# Side-chain swaps in a minibinder for a DtxR family regulator

The target is a Mn-dependent DtxR family transcriptional regulator from Amorphus, possibly a single domain of it.

Target sequence: MHLTDQEFDVLAALARLHNDHGEYIAADTLAGTVSGSDRRVVANVLHGLSDKQCVEFDDQDRVTITEAGAAALKAI

Starting binder sequence: QLSARDRRRRRSIYRIYFRLQDEYEENGRTFPRPASDDTMYQAIVDALGGDRERLEALVDEDMRLMEEAEAAAAAA

The two are predicted to dock like this:
């Protein structure tokens, strides 16, 4: 699994928020924690991560990290 | 602007953070949750009992393994 630098940054931020807030995080909350990124950029990166099965969305535009996403952050 | 080596080092620090977090939580231990990238390194040092040299050794080994994996992939 190859993650771009943007994908890694967004996924790592999600993993940190997941530790503090539980299973699903509002996309707007995540965007607020990714320095220098607007909401649309973060949303596009999240959809790319979803295509790679690293995140999942619920029906309320909230997102969680998957087991594959957690493994990608730890993989060499 | 970060160099390619500096970006790899940053990703290595994040991998170590998430791996140690898993290890600590599996053993029922609390692991630091840094507020930002700027405090990530020191949070890991604190979790290692102040052992900065051990963290540097972990980072060096992680970066070496990453370079080896990239070289192996390029040769394939």
């Amino acid at each position: 699994m190859h993650l771009t630098d943007q994908e890694f940054d967004v996924l790592a931020a999600l993993a940190r928020l997941h530790n503090d807030h539980g299973e699903y995080i509002a996309a707007d909350t995540l965007a607020g924690t990714v320095s220098g990124s607007d909401r649309r950029v973060v949303a596009n990166v999240l959809h790319g991560l979803s295509d790679k099965q690293c995140v999942e969305f619920d029906d309320q535009d909230r997102v969680t990290i998957t087991e594959a996403g957690a493994a990608a952050l730890k993989a060499i | 602007q970060l160099s390619a080596r500096d970006r790899r080092r940053r990703r290595s620090i994040y991998r170590i953070y998430f791996r140690l977090q898993d290890e600590y939580e599996e053993n029922g231990r609390t692991f630091p949750r840094p507020a930002s990238d700027d405090t990530m390194y020191q949070a890991i040092v604190d979790a290692l009992g102040g052992d900065r040299e051990r963290l540097e050794a972990l980072v060096d080994e992680d970066m070496r393994l990453m370079e080896e994996a990239e070289a192996a992939a390029a040769a394939a």

Every structure and binding outcome described here is a computed prediction, not a measurement.

## Trial 1: Position 15

Q: What happens when the binder's arginine 15, in its first helix, is changed to isoleucine?

A: Predicted affinity is much higher. The arginine lies against the target's Lys74 and Ile76, and isoleucine keeps these contacts while adding the target's Phe8. A branched hydrocarbon probably suits this greasy patch better than a charged group does. Elsewhere, the binder's Pro34 backbone gains a hydrogen bond to the target's Arg16, binder Asp62 meets target Ile76, and binder Phe18 leaves target Lys74. The Ile15 design becomes the baseline.

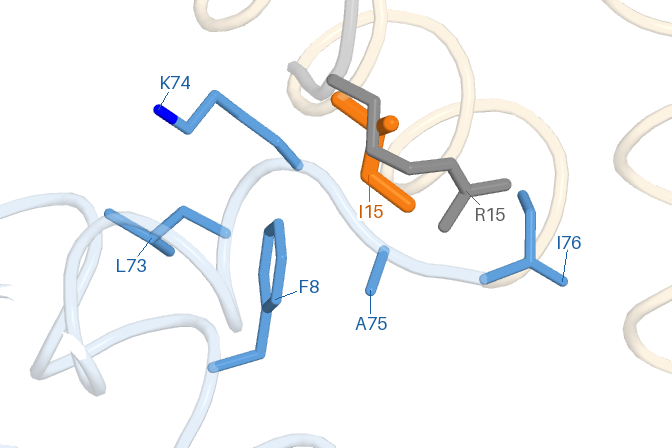
Binder arginine 15 (gray, old) to isoleucine (orange, new), with the target's Phe8, Leu73, Lys74, Ala75 and Ile76 in blue. These views use one predicted model apiece and draw its polar contacts as dashes; the text follows the consensus of the predictions, so the two can differ.

## Trial 2: Position 14

Q: Next door, what comes of swapping the binder's tyrosine 14 to phenylalanine?

A: The modelled interaction is about as strong as before. Both rings rest on the target's Phe8 and Ala12, but only tyrosine has the hydroxyl to hydrogen-bond with the target's Arg16. That bond appears dispensable. The baseline keeps tyrosine.

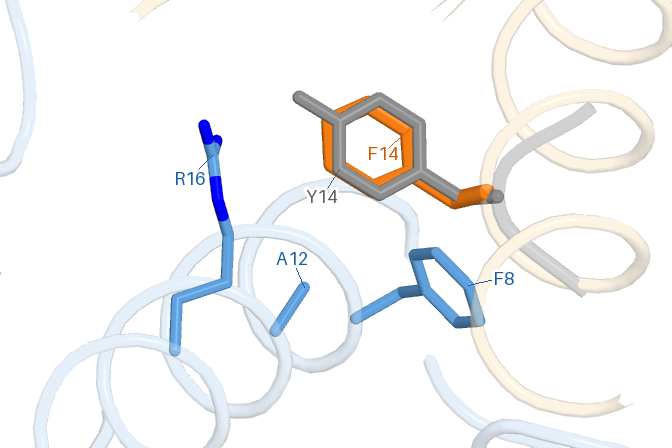
Binder tyrosine 14 to phenylalanine, beside the target's Phe8, Ala12 and Arg16.

## Trial 3: Position 15

Q: How does the binder fare with isoleucine 15 changed to valine?

A: It is expected to be a much weaker binder. Valine, one carbon shorter, still touches the target's Phe8 and Lys74 but no longer reaches Ile76. The binder's Leu65 picks up a contact with that residue, apparently without making up the loss. The site seems to need filling as well as nonpolar chemistry, and Ile15 stays.

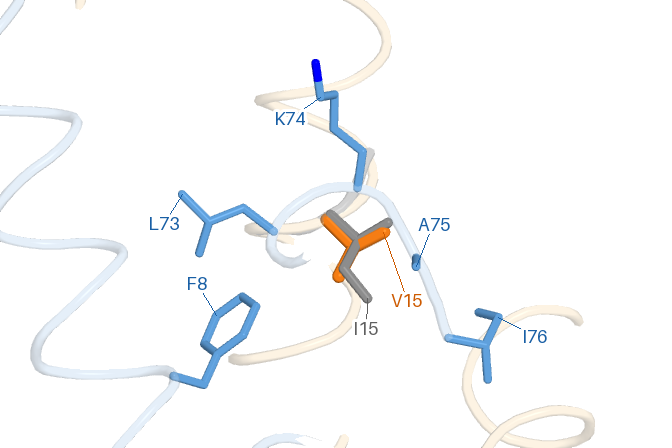
Binder isoleucine 15 to valine, with the target's Phe8, Lys74 and Ile76 among the residues shown.

## Trial 4: Position 35

Q: In a binder loop, what is the effect of alanine 35 to threonine?

A: Predicted affinity is essentially unchanged. Alanine only grazes the target's Arg16, and threonine does the same, with no hydrogen bond to the target from its hydroxyl. The swap is not kept.

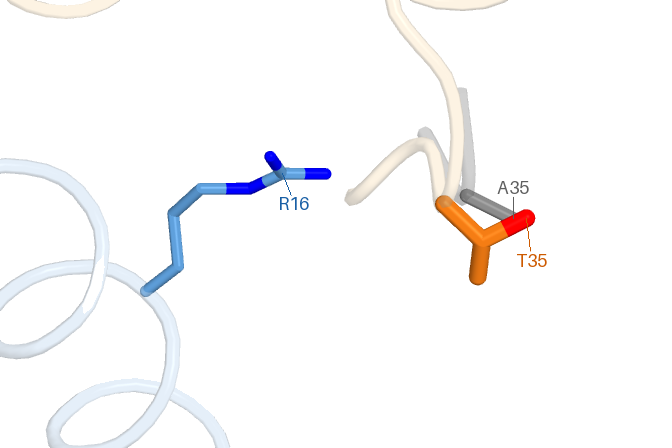
Binder alanine 35 to threonine, near the target's Arg16.

## Trial 5: Position 66

Q: In the binder's third helix, what does methionine 66 to isoleucine do?

A: The swap is predicted to stabilize the complex. Either side chain sits against the target's Ile76, so the differences lie nearby: binder Leu65 now touches Ile76 too, and binder Ala73 meets the target's His2. The stiffer, branched isoleucine may seat this helix better, although it also brings the binder's Glu70 close to the target's similarly negative Asp5. The baseline now carries Ile15 and Ile66.

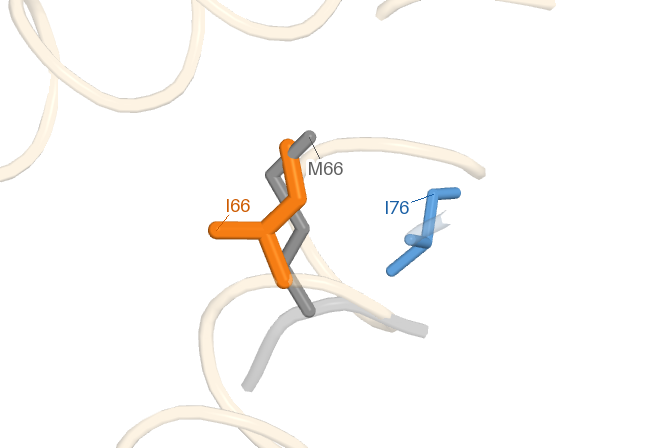
Binder methionine 66 to isoleucine, beside the target's Ile76.

## Trial 6: Position 19

Q: Back in the first helix, what if the binder's arginine 19 goes to phenylalanine?

A: The design is far less likely to bind, by the model. Arginine lies along the target's Lys74 and hydrogen-bonds to its backbone, a bond that a phenyl ring cannot donate. Losing it is a plausible cause, but the variant has no reliable predicted placement, so its contacts cannot be examined. Arg19 remains.

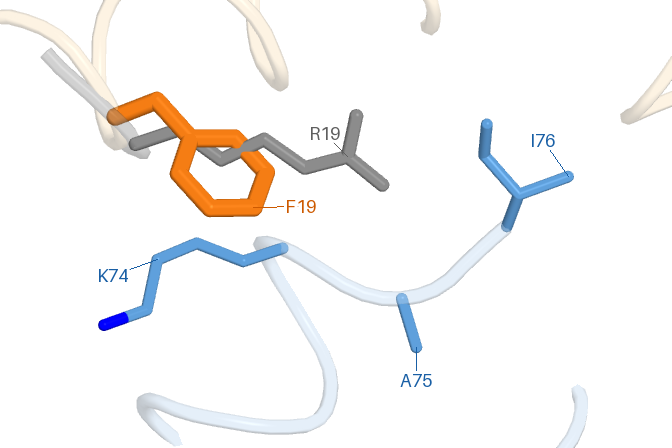
Binder arginine 19 to phenylalanine, with the target's Lys74, Ala75 and Ile76.

## Trial 7: Position 18

Q: What follows from changing the binder's phenylalanine 18 to tyrosine?

A: The modelled interaction gets much weaker. Phenylalanine nestles among the target's Ala12, Ala15 and Leu73. Tyrosine hydrogen-bonds to the Ala12 backbone but loses Ala15, while the binder's Tyr14 loses its bond to the target's Arg16. The hydroxyl probably pushes the ring out of a snug nonpolar seat, at a cost the new bond does not repay. The baseline keeps Phe18.

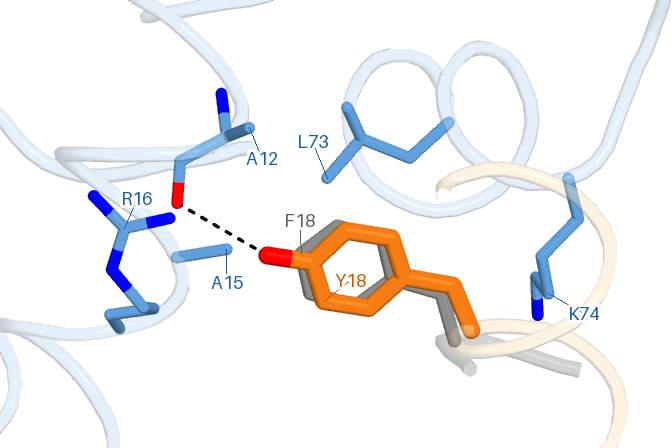
Binder tyrosine replacing phenylalanine 18, among the target's Ala12, Ala15, Arg16, Leu73 and Lys74.

## Trial 8: Position 73

Q: Near the end of the binder's third helix, how does alanine 73 to histidine turn out?

A: The design is about as likely to bind as the baseline, by the model. Alanine already touches the target's His2, and the larger ring finds no further partner. Extra bulk seems to add little here, so alanine stays.

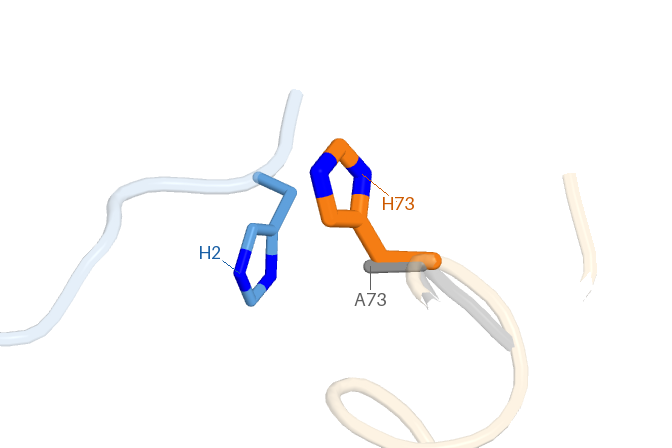
Binder alanine 73 to histidine, next to the target's His2.

## Trial 9: Position 65

Q: What does the model make of the binder's leucine 65 to glutamine?

A: Predicted affinity stays about level. Glutamine leans on the target's Ile76 as leucine does, presumably through the carbons below its amide. This contact evidently tolerates a polar tip. The baseline retains leucine.

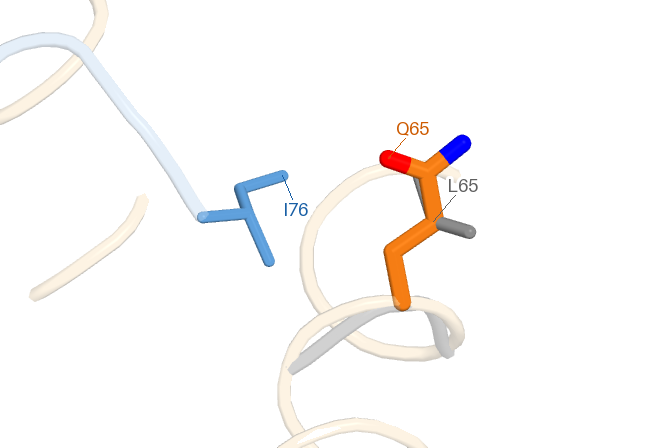
Binder leucine 65 to glutamine, beside the target's Ile76.

## Trial 10: Position 33

Q: In the binder's loop, what results from arginine 33 to lysine?

A: The swap is predicted to leave the complex about as stable. Lysine preserves the salt bridge with the target's Asp20 and the hydrogen bond to the backbone of its Asn19, giving up only the packing against Asn19. Either long, positive side chain seems able to do the job. Arginine is retained.

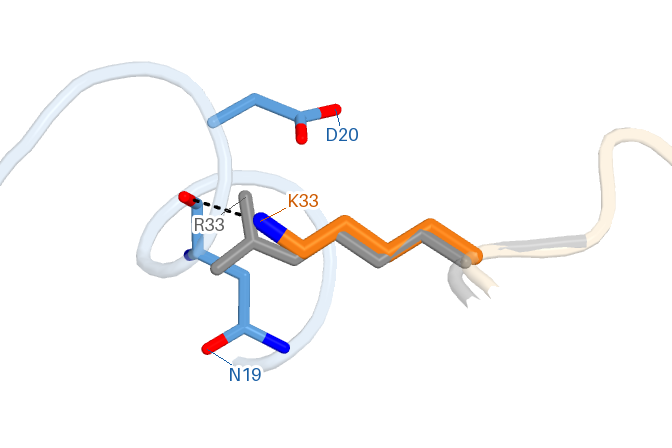
Binder arginine 33 to lysine, with the target's Asn19 and Asp20.

## Trial 11: Position 35

Q: And if the binder's alanine 35 is swapped to tyrosine?

A: The modelled interaction hardly changes. An aromatic ring can stack against an arginine, but this one merely brushes the target's Arg16, as alanine does. The baseline is unchanged.

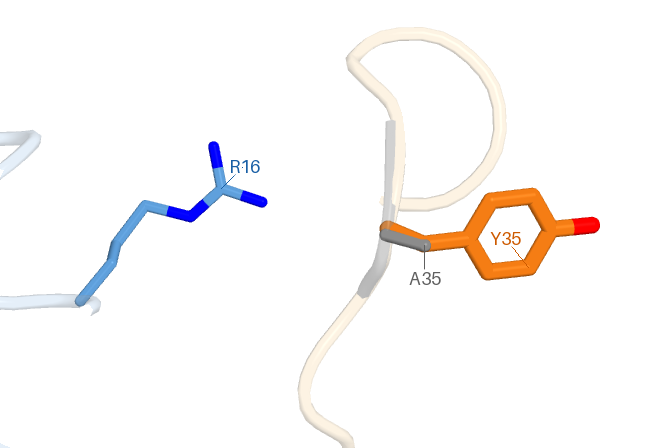
Binder alanine 35 to tyrosine, near the target's Arg16.

## Trial 12: Position 70

Q: What happens in the binder's third helix with glutamate 70 to leucine?

A: Predicted affinity is much lower. The swap removes a negative charge near the target's Asp5, which would ordinarily help, yet leucine only skims the target's His2, Leu3 and Asp5. The binder's Arg8 gains a salt bridge with Asp5, while binder Ile15 loses the target's Ile76. That loss echoes the valine swap and may matter, though the contacts do not fully explain the drop. Glu70 stays.

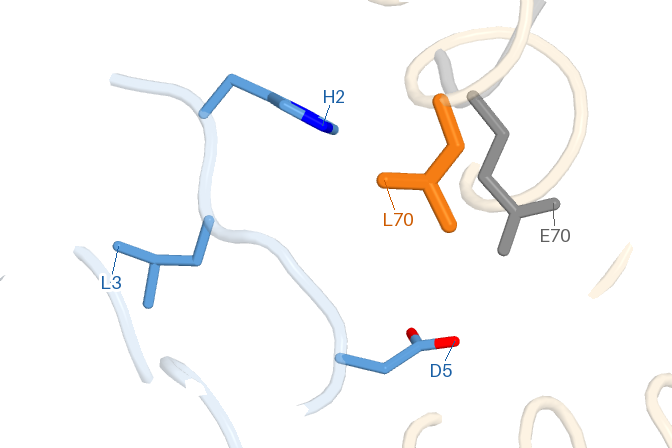
Binder glutamate 70 to leucine, with the target's His2, Leu3 and Asp5.

## Trial 13: Position 35

Q: How about the binder's alanine 35 to arginine?

A: It is expected to be neither a stronger nor a weaker binder. Like alanine, the arginine makes only glancing contact with the target's Arg16, and their shared positive charge carries no evident penalty. This position probably lies at the margin of the interface. Alanine is kept.

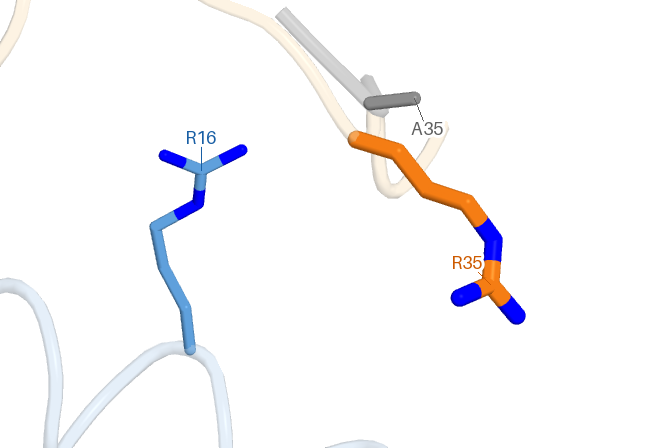
Binder alanine 35 to arginine, near the target's Arg16.

## Trial 14: Position 15

Q: What is the result of swapping the binder's isoleucine 15 to glutamate?

A: By the model, the design is much less likely to bind. Isoleucine covers the target's Phe8, Lys74 and Ile76, whereas the glutamate variant cannot be placed with confidence. Burying a carboxylate against that largely nonpolar surface would probably be costly, even with a lysine nearby. This fits the poorer showing of arginine here, and Ile15 remains.

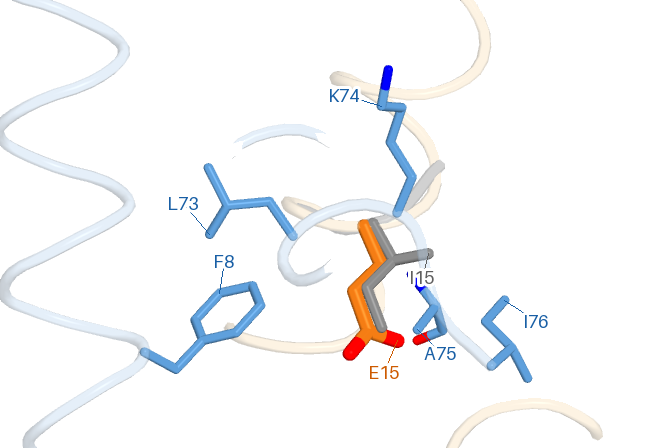
Binder isoleucine 15 to glutamate, with target residues including Phe8, Lys74 and Ile76.

## Trial 15: Position 10

Q: Earlier in the binder's first helix, what does arginine 10 to tyrosine bring?

A: The swap is predicted to destabilize the complex greatly. Arginine forms a salt bridge with the target's Asp9, while the uncharged tyrosine scarcely reaches it. With no other contact changing, the missing charge pair is the likely cause. The baseline keeps Arg10.

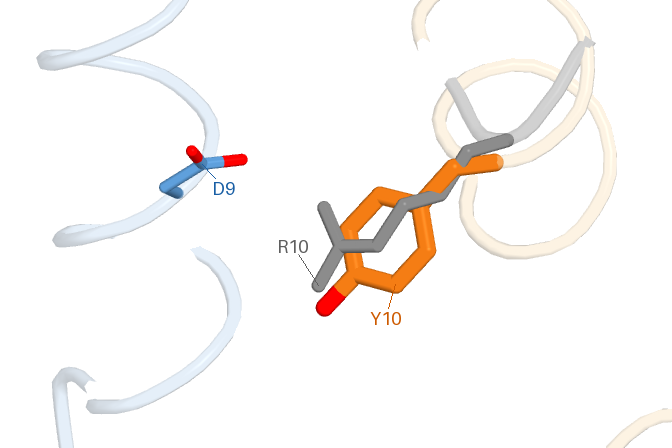
Binder arginine 10 to tyrosine, beside the target's Asp9.

## Trial 16: Position 7

Q: One helical turn away, what comes of the binder's arginine 7 to histidine?

A: Predicted affinity is much the same. A salt bridge with the target's Asp5 gives way to simple packing, and the binder's Arg11 gains a hydrogen bond to the backbone of target Thr4. Arg11 also pairs with Asp5, which may be why this bridge can be spared. The swap is not carried forward.

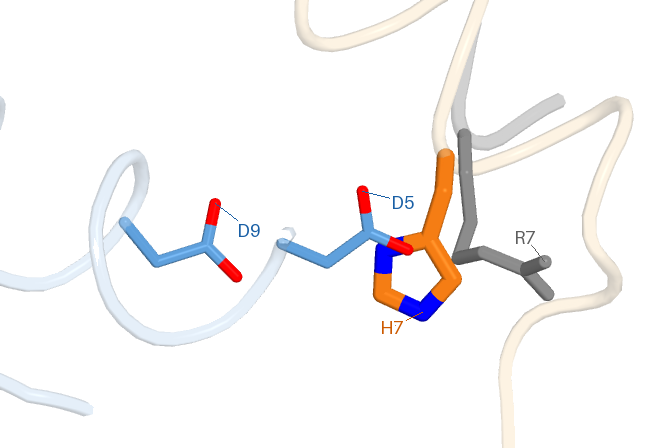
Binder arginine 7 to histidine, with the target's Asp5 and Asp9.

## Trial 17: Position 19

Q: How does the design respond to the binder's arginine 19 to methionine?

A: The modelled interaction gets far weaker. Methionine still lies against the target's Lys74 but makes no hydrogen bond to its backbone. Other contacts go too: binder Arg11's salt bridge with target Asp5, binder Ile15's packing with target Phe8, and binder Pro34's backbone bond to target Arg16. Together with the phenylalanine result, this suggests that arginine's polar tip holds the helix in position. Arg19 stays.

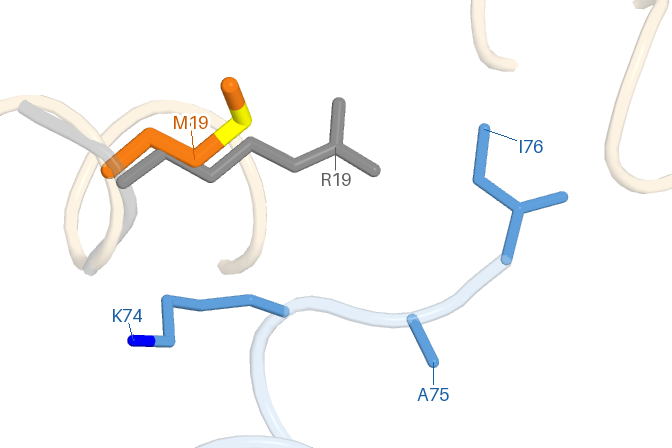
Binder arginine 19 to methionine, with the target's Lys74, Ala75 and Ile76.

## Trial 18: Position 18

Q: What happens with the binder's phenylalanine 18 changed to leucine?

A: This is expected to be a far weaker binder. Leucine keeps the target's Leu73 and picks up Lys74, but loses Ala12 and Ala15. The binder's Ile15, Pro34 and Ala73 also lose their contacts with the target's Ile76, Arg16 and His2, respectively. Leucine is probably too small for a site where tyrosine seems too long or too polar. Phe18 is retained.

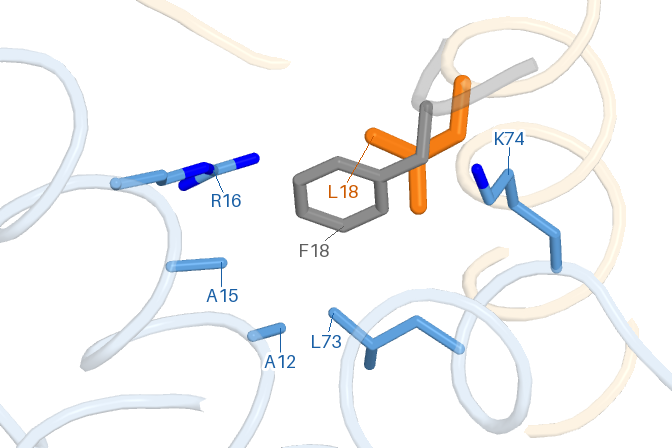
Binder phenylalanine 18 to leucine, among the target's Ala12, Ala15, Arg16, Leu73 and Lys74.

## The best design and what the target favors

The best design carries two swaps, arginine 15 to isoleucine and methionine 66 to isoleucine. Its interface is modelled with confidence, and its predicted affinity is much higher than that of the starting binder.

Final binder sequence: QLSARDRRRRRSIYIIYFRLQDEYEENGRTFPRPASDDTMYQAIVDALGGDRERLEALVDEDMRLIEEAEAAAAAA

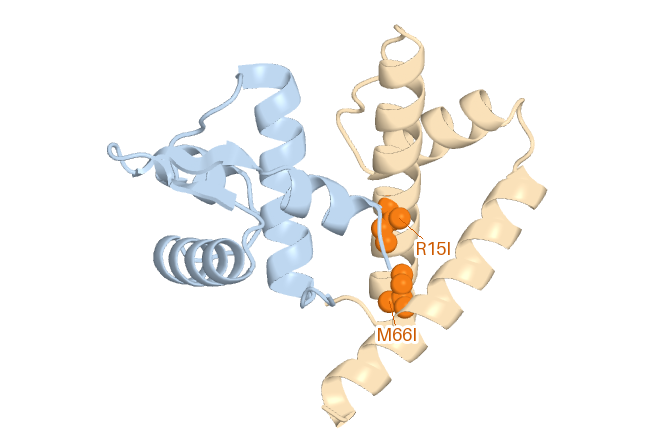
The final complex, with the target in pale blue, the binder in pale orange and the side chains that differ from the start as orange spheres.

The predictions favor a closely fitted nonpolar center on the binder's first helix. Position 15 does best with isoleucine, spanning the target's Phe8, Lys74 and Ile76, and position 18 with phenylalanine, seated on the target's Ala12, Ala15 and Leu73. From the third helix, isoleucine at 66 is preferred to methionine against the target's Ile76.

Flanking that center, the model favors binder Arg10, paired with the target's Asp9, and binder Arg19, bonded to the backbone of the target's Lys74. Binder positions 7, 14, 33, 35, 65 and 73 tolerate the swaps tried without gaining from them, though the ring at 14 and the positive charge at 33 are never removed.

The predictions argue against a charged or shorter side chain at binder position 15, tyrosine or leucine at 18, nonpolar replacements at 19, and tyrosine at 10. They also disfavor leucine in place of the binder's Glu70, even though that glutamate sits near a like charge on the target.